# Substitutions in a minibinder against a putative pre-16S rRNA nuclease

Target, a putative pre-16S rRNA nuclease from Armatimonadota: MRIAALDYGAKRVGVAVANTELGIPLPAGILPNDLEQIVNWLQRENIERVVVGAPYLMWGEKGERVQEIERFAESLSQRLGIPVELLDERLTTIEAERRLRESNARCAKRKQAVDAVAAALLLEIYLRRLGI

Starting minibinder, 69 residues: SKVMELRRKFRLFLYGYVAYVLYGADPAVFERYGEETLAIFESMSDEERTKGPKLSVRDMERIREVLRQ

This is the structural model for those sequences.
Amino acid sequence: MRIAALDYGAKRVGVAVANTELGIPLPAGILPNDLEQIVNWLQRENIERVVVGAPYLMWGEKGERVQEIERFAESLSQRLGIPVELLDERLTTIEAERRLRESNARCAKRKQAVDAVAAALLLEIYLRRLGI
Amino acid sequence: SKVMELRRKFRLFLYGYVAYVLYGADPAVFERYGEETLAIFESMSDEERTKGPKLSVRDMERIREVLRQ
């Protein structure tokens, strides 16, 4: 099964892919936050399931960010006809590390790769939950 | 086996690349593991490639894309 993880941002989306038979996520780049471009990319990659990171507030509350991500995930699922799941980030270091890494990344090339690597880390967490 | 060695090198490539991107580690680390992963894959016969977990040519091409960056 080919699974993609999306690190959803306001302007751009980090992407990672894994084949569950190998079980190793790979950063796969950055896309504009444009539903049509994201749909086309996922179709070309033969993706069968999508995971999107969701930064819930502590105590389980949804912020405006998570509500936006939910709307995006629903639109994506409808366009692709495949499962799109949210991954709860609350007890992970992904969001804190993302902010720190962006402030500490000094090379423009590394800054551009951060979102794709974040997507790979999301995918690794998801695969671990599946026992892969 | 070559499949087990491939998987180990592939994971080392991933973590080396993560260390480079997130923590500024020496890029030579992930580059070496990426090259070794590709070399192992290219040394495998068609029979070896089909007996273990299905190894994707697309996964190898994605490593090549990262190394070209």

The site includes a hydrophobic loop and strand formed by target L22, I24, P25, L26 and P27. Binder helix 1 lies along this stretch and reaches a helical surface bearing target R110, A113, V114, V117 and E124. Binder helix 4 faces the charged target residues R2 and E45.

All structures here are computer models, and all binding effects are predicted from them rather than measured.

## Step 1: V21->L

Binder V21, in helix 1, rests against target A113, V114 and V117, and its backbone hydrogen-bonds to target R110. With the binder modified through V21->L, its predicted affinity falls.

The variant cannot be placed reliably on the target, so its contacts are unknown. Leucine may be too long for the space that valine fills. V21 stays.

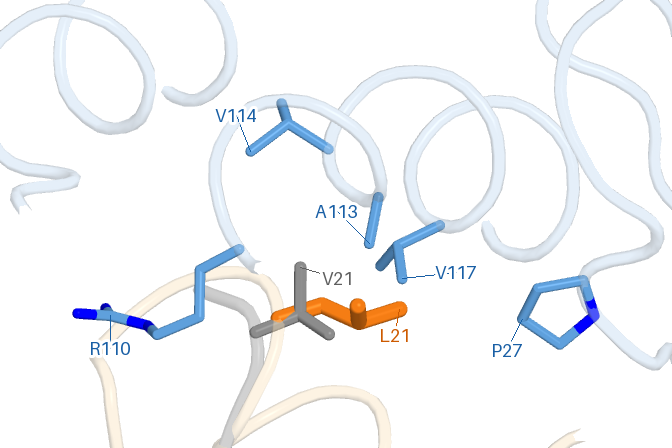
V21->L overlaid on the earlier pose, with the old side chain gray, the new one orange, and target P27, R110, A113, V114 and V117 blue. In every panel, a dashed line is a polar contact in that particular model; the text follows the consensus of the predictions, so the two can differ.

## Step 2: Y15->R

Binder Y15, in helix 1, touches target E124 and hydrogen-bonds to it. The Y15->R variant is predicted to bind more tightly than the working design.

Arginine forms a salt bridge with target E124, and a positive charge probably suits this carboxylate better than a neutral hydroxyl does. R15 enters the working design.

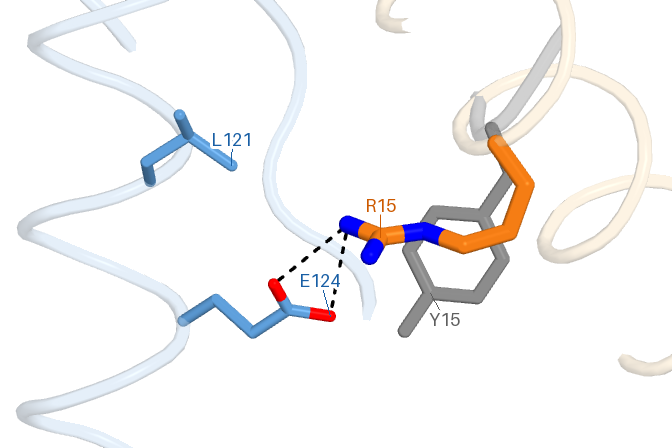
Y15->R with target L121 and E124.

## Step 3: F10->L

Binder F10 extends from helix 1 onto target L22, I24 and L26. Checked in silico, F10->L looks like a large upgrade.

Leucine touches the same three residues. Around it, binder R7 gains contact with target I24, binder P53 meets target L22, and the backbone of binder K54 hydrogen-bonds to target N19, while binder R62 leaves target V17 and L26. The smaller hydrophobic side chain may let the binder settle closer to the target loop. L10 is carried forward.

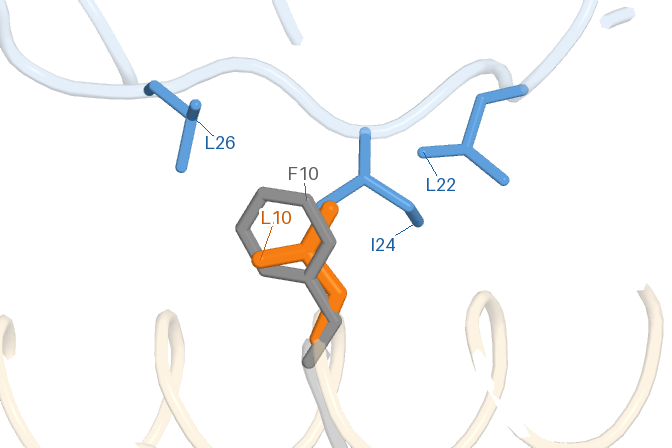
F10->L with target L22, I24 and L26.

## Step 4: Y20->W + L22->Y

Late in helix 1, binder Y20 only grazes target R110, while binder L22 contacts target R101, V114 and V117. The computed effect of Y20->W + L22->Y on binding is strongly detrimental.

No dependable bound arrangement emerges. The larger rings may crowd the target's helical surface, but their effects cannot be separated. Neither is kept.

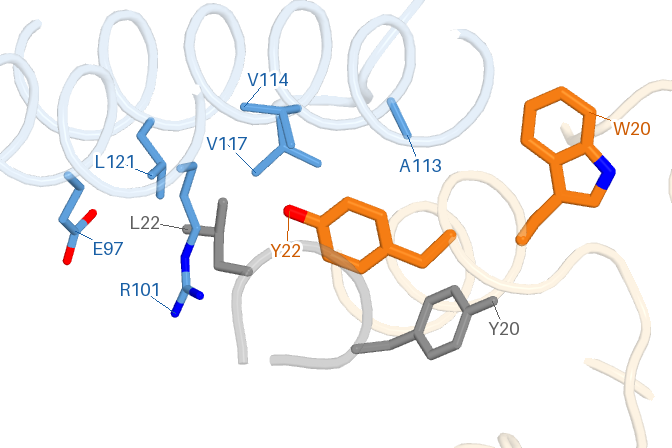
Y20->W + L22->Y overlaid on the earlier pose, with target E97, R101, A113, V114, V117 and L121.

## Step 5: R7->E + D59->H

Binder R7, in helix 1, hydrogen-bonds to the backbone of target E21 and L22 and touches target L22 and I24. Binder D59, in helix 4, forms a salt bridge with target R2, touches target L26 and lies near the like charge of target E45. With R7->E + D59->H in place, the modelled binder appears to underperform the working design by a wide margin.

Binder E7 keeps only the contact with target L22. Binder H59 touches target L22 and L26 and hydrogen-bonds to the backbone of target I24, but the salt bridge is gone. Binder L10 and L14 also lose some packing. Losing the original polar interactions at either position could explain the drop, and the pair is discarded.

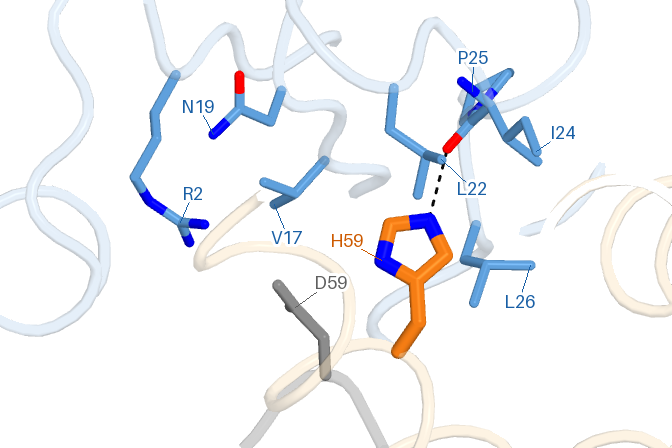
D59->H with target R2, N19, L22, I24 and L26.

## Step 6: Y23->P

Binder Y23, late in helix 1, has only marginal contact with target E97 and R110. Swapping in Y23->P is expected to leave a far weaker binder.

Proline touches target N104. Binder V21 gains target R101 but loses its hydrogen bond to target R110 and its contact with target V117, and binder R15 loses its salt bridge. Proline has no amide hydrogen to donate, so it probably distorts the helix and displaces its neighbors. Y23 stays.

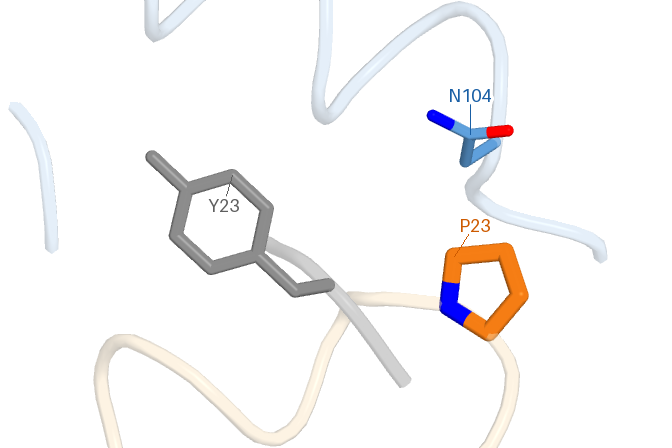
Y23->P with target N104, the earlier binder overlaid on the new pose.

## Step 7: Y23->F

Y23->F removes just the hydroxyl from the same binder tyrosine, which skims target E97 and R110. Through this substitution, predicted affinity holds steady.

Phenylalanine lies against target L100. The hydroxyl seems dispensable, which fits a backbone explanation for the proline result. The working design retains Y23.

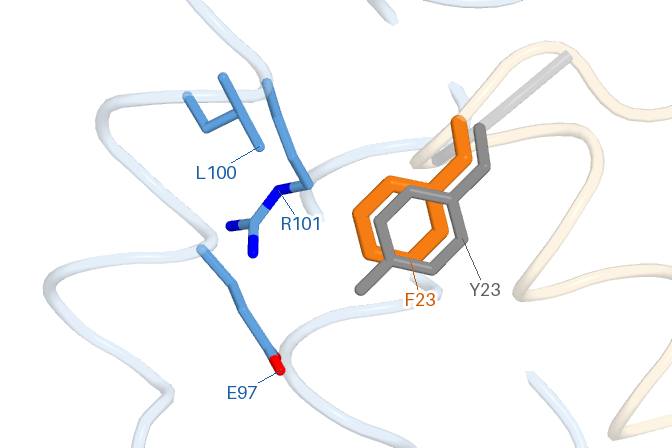
Y23->F with target E97, L100 and R101.

## Step 8: L10->W

Binder L10 sits among target L22, I24 and L26. The L10->W variant is predicted to bind much less tightly than the working design.

Its position on the target is too uncertain to assign contacts. Since leucine also outperforms phenylalanine, the likely problem is too much bulk. L10 stays.

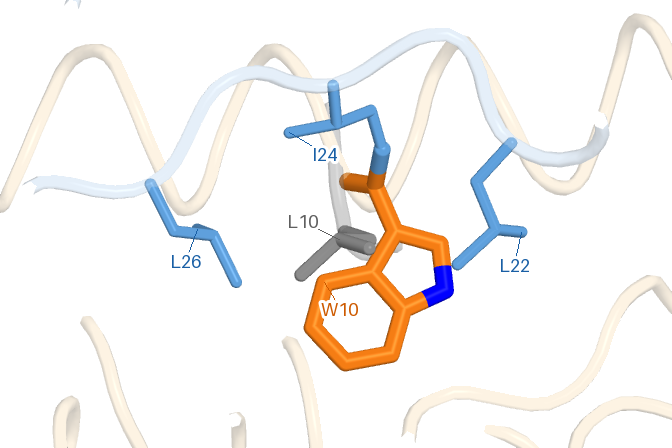
L10->W with target L22, I24 and L26.

## Step 9: R11->Y

Binder R11, in helix 1, leans on target I24. On a computational check, R11->Y looks like a wash.

Tyrosine keeps that contact, while binder R7 loses its hydrogen bond to the backbone of target E21. A ring and the aliphatic stem of arginine apparently cover the isoleucine about equally well. R11 is retained.

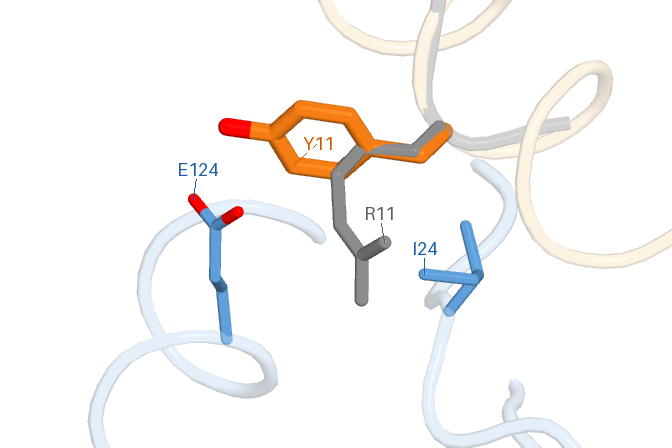
R11->Y with target I24 and E124.

## Step 10: R7->V

Binder R7 hydrogen-bonds to the target backbone at E21 and L22 and contacts target L22 and I24. The predicted effect of R7->V on binding is neutral.

Valine touches only target L22. Binder R11 gains a hydrogen bond to the backbone of target G23, binder D59 gains one to target N19, and binder R58 meets target R2. Meanwhile, binder L10 and L14 lose some packing and R15 loses its salt bridge. These shifts may cancel. Arginine thus seems replaceable here, which points to the negative charge of E7, the change at binder D59, or both as the cost in step 5. R7 remains.

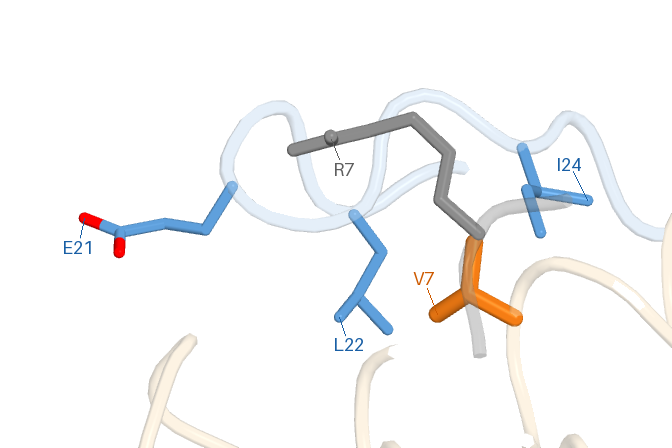
R7->V with target E21, L22 and I24.

## Step 11: R62->W

Binder R62, in helix 4, forms a salt bridge with target E45 and touches target A28, close to the like charge of target R2. With R62->W in place, the binder is predicted to fall far short of the working design.

Tryptophan contacts target L26 but cannot pair with the glutamate. That loss probably outweighs any relief of repulsion, as well as a new backbone hydrogen bond from binder K54 to target E21. R62 stays.

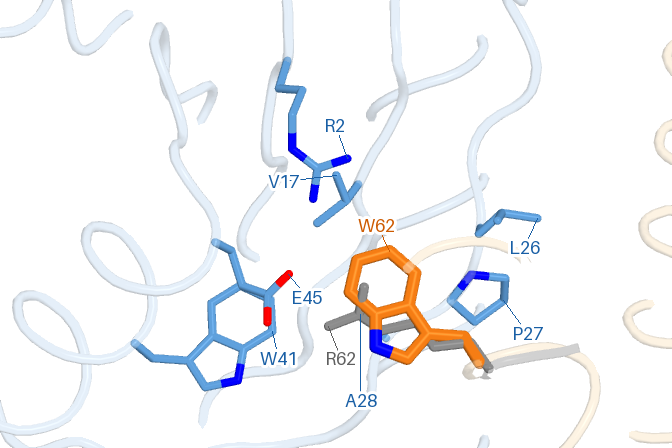
R62->W with target R2, L26, A28, W41 and E45.

## Step 12: L10->N

Binder L10 covers the nonpolar side chains of target L22, I24 and L26. Swapping in L10->N is expected to weaken binding greatly.

Asparagine touches only target I24. Binder R7 and L14 lose contact with that residue and binder P53 leaves target L22, though binder R62 regains target V17 and L26. Asparagine is near leucine in size, so its polarity is the likely mismatch. L10 is retained.

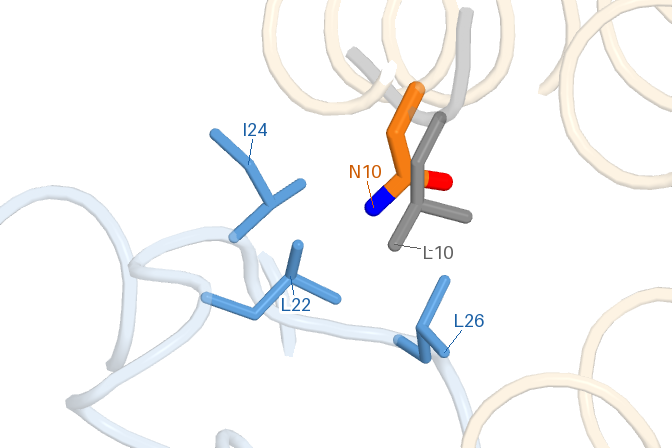
L10->N with target L22, I24 and L26.

## Step 13: K54->E + D59->Y

Binder K54, in a loop, lies against target E21 in a salt bridge, and its backbone hydrogen-bonds to target N19. Binder D59 pairs with target R2 and touches target L26. When the binder is modified through K54->E + D59->Y, its computed affinity falls sharply.

Binder E54 hardly reaches target R2 and N46. Binder Y59 spreads over target A18, L22, I24 and L26 and hydrogen-bonds to the backbone of target I24. The added packing seems not to repay the loss of two salt bridges, although neither substitution can be blamed alone. Both are dropped.

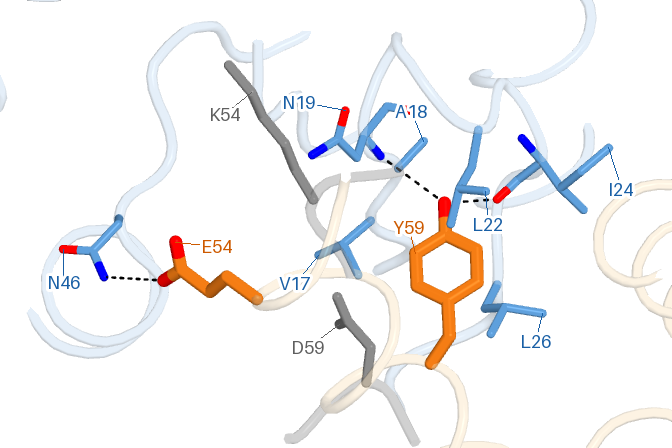
K54->E + D59->Y with target A18, N19, L22, I24, L26 and N46.

## Step 14: L14->Y + P53->V

Binder L14, in helix 1, contacts target I24, P25 and P27, and binder P53, in a loop, touches target L22. The L14->Y + P53->V variant is predicted to bind more tightly than the working design.

Binder Y14 keeps target I24 and P25 and extends to target A120 and E124, hydrogen-bonding to the latter. Binder V53 merely brushes target E21. Elsewhere, binder L6 meets target L22 and binder D59 hydrogen-bonds to target N19, while binder R7 loses some loop contacts and binder R15 loses its salt bridge with target E124.

Tyrosine plausibly helps by spanning the hydrophobic loop and the helix, with a hydroxyl for the glutamate, but no variant isolates it. Both substitutions are carried forward.

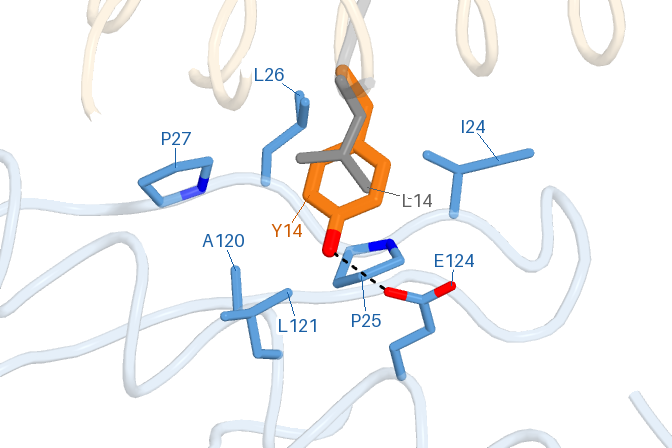
L14->Y with target I24, P25, P27, A120 and E124.

## Step 15: R62->F

Binder R62 now touches target L26 and A28 and still pairs with target E45. Checked in silico, R62->F looks like a major downgrade.

The model finds no trustworthy placement for this variant. As with tryptophan, removing the positive charge opposite target E45 is the likely cause. R62 stays.

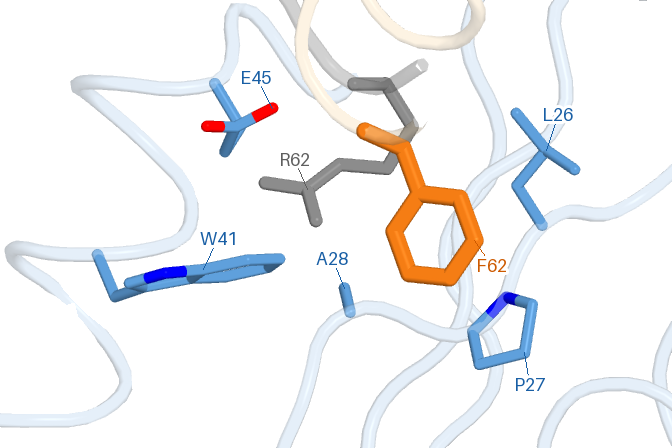
R62->F overlaid on the earlier pose, with target L26, P27, A28, W41 and E45.

## Step 16: V21->Y

Binder V21 still nestles against target A113, V114 and V117, with its backbone hydrogen-bonded to target R110. The modelled effect of V21->Y on binding is detrimental.

Tyrosine preserves the hydrogen bond and the contacts with target A113 and V117, but loses target V114. Together with the leucine result, this suggests that a compact side chain fits this surface better. V21 is kept.

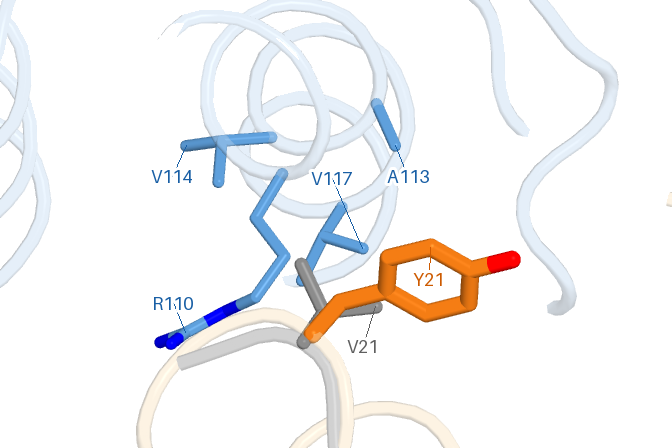
V21->Y with target R110, A113, V114 and V117.

## The final design: F10->L + L14->Y + Y15->R + P53->V

The best design overall is the one from step 14: SKVMELRRKLRLFYRGYVAYVLYGADPAVFERYGEETLAIFESMSDEERTKGVKLSVRDMERIREVLRQ

It is predicted to bind far better than the starting design, and its interface is modelled with confidence.

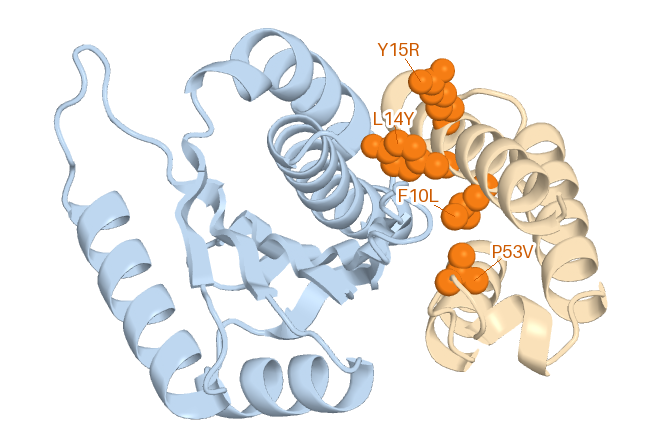
The final complex, with the target pale blue, the binder pale orange and the side chains that differ from the start as orange spheres.

## What this target wants from a binder

The predictions favor a helix that covers the target's hydrophobic loop with side chains of the right size. Binder position 10 is the clearest case: against target L22, I24 and L26, leucine does far better than bulky phenylalanine and tryptophan or polar asparagine. At binder position 21, facing target A113, V114 and V117, compact valine is preferred to leucine or tyrosine. Binder F13, Y17 and V18 add packing between these points but are untested.

The predictions also favor partners for the target's charges. Target E45 is best served by arginine at binder position 62, where both aromatic replacements do much worse. Target E124 gains a new interaction in two favorable steps, first with binder R15 and then, in its place, with binder Y14, which arrives together with V53. Binder D59 opposite target R2 looks worth keeping, though that evidence comes only from paired substitutions.

The binder tolerates valine at position 7, tyrosine at 11 and phenylalanine at 23, with no predicted gain. The models argue against proline at binder position 23, enlarging binder positions 20 and 22 together, and trading the salt bridges of helix 4 for aromatic packing.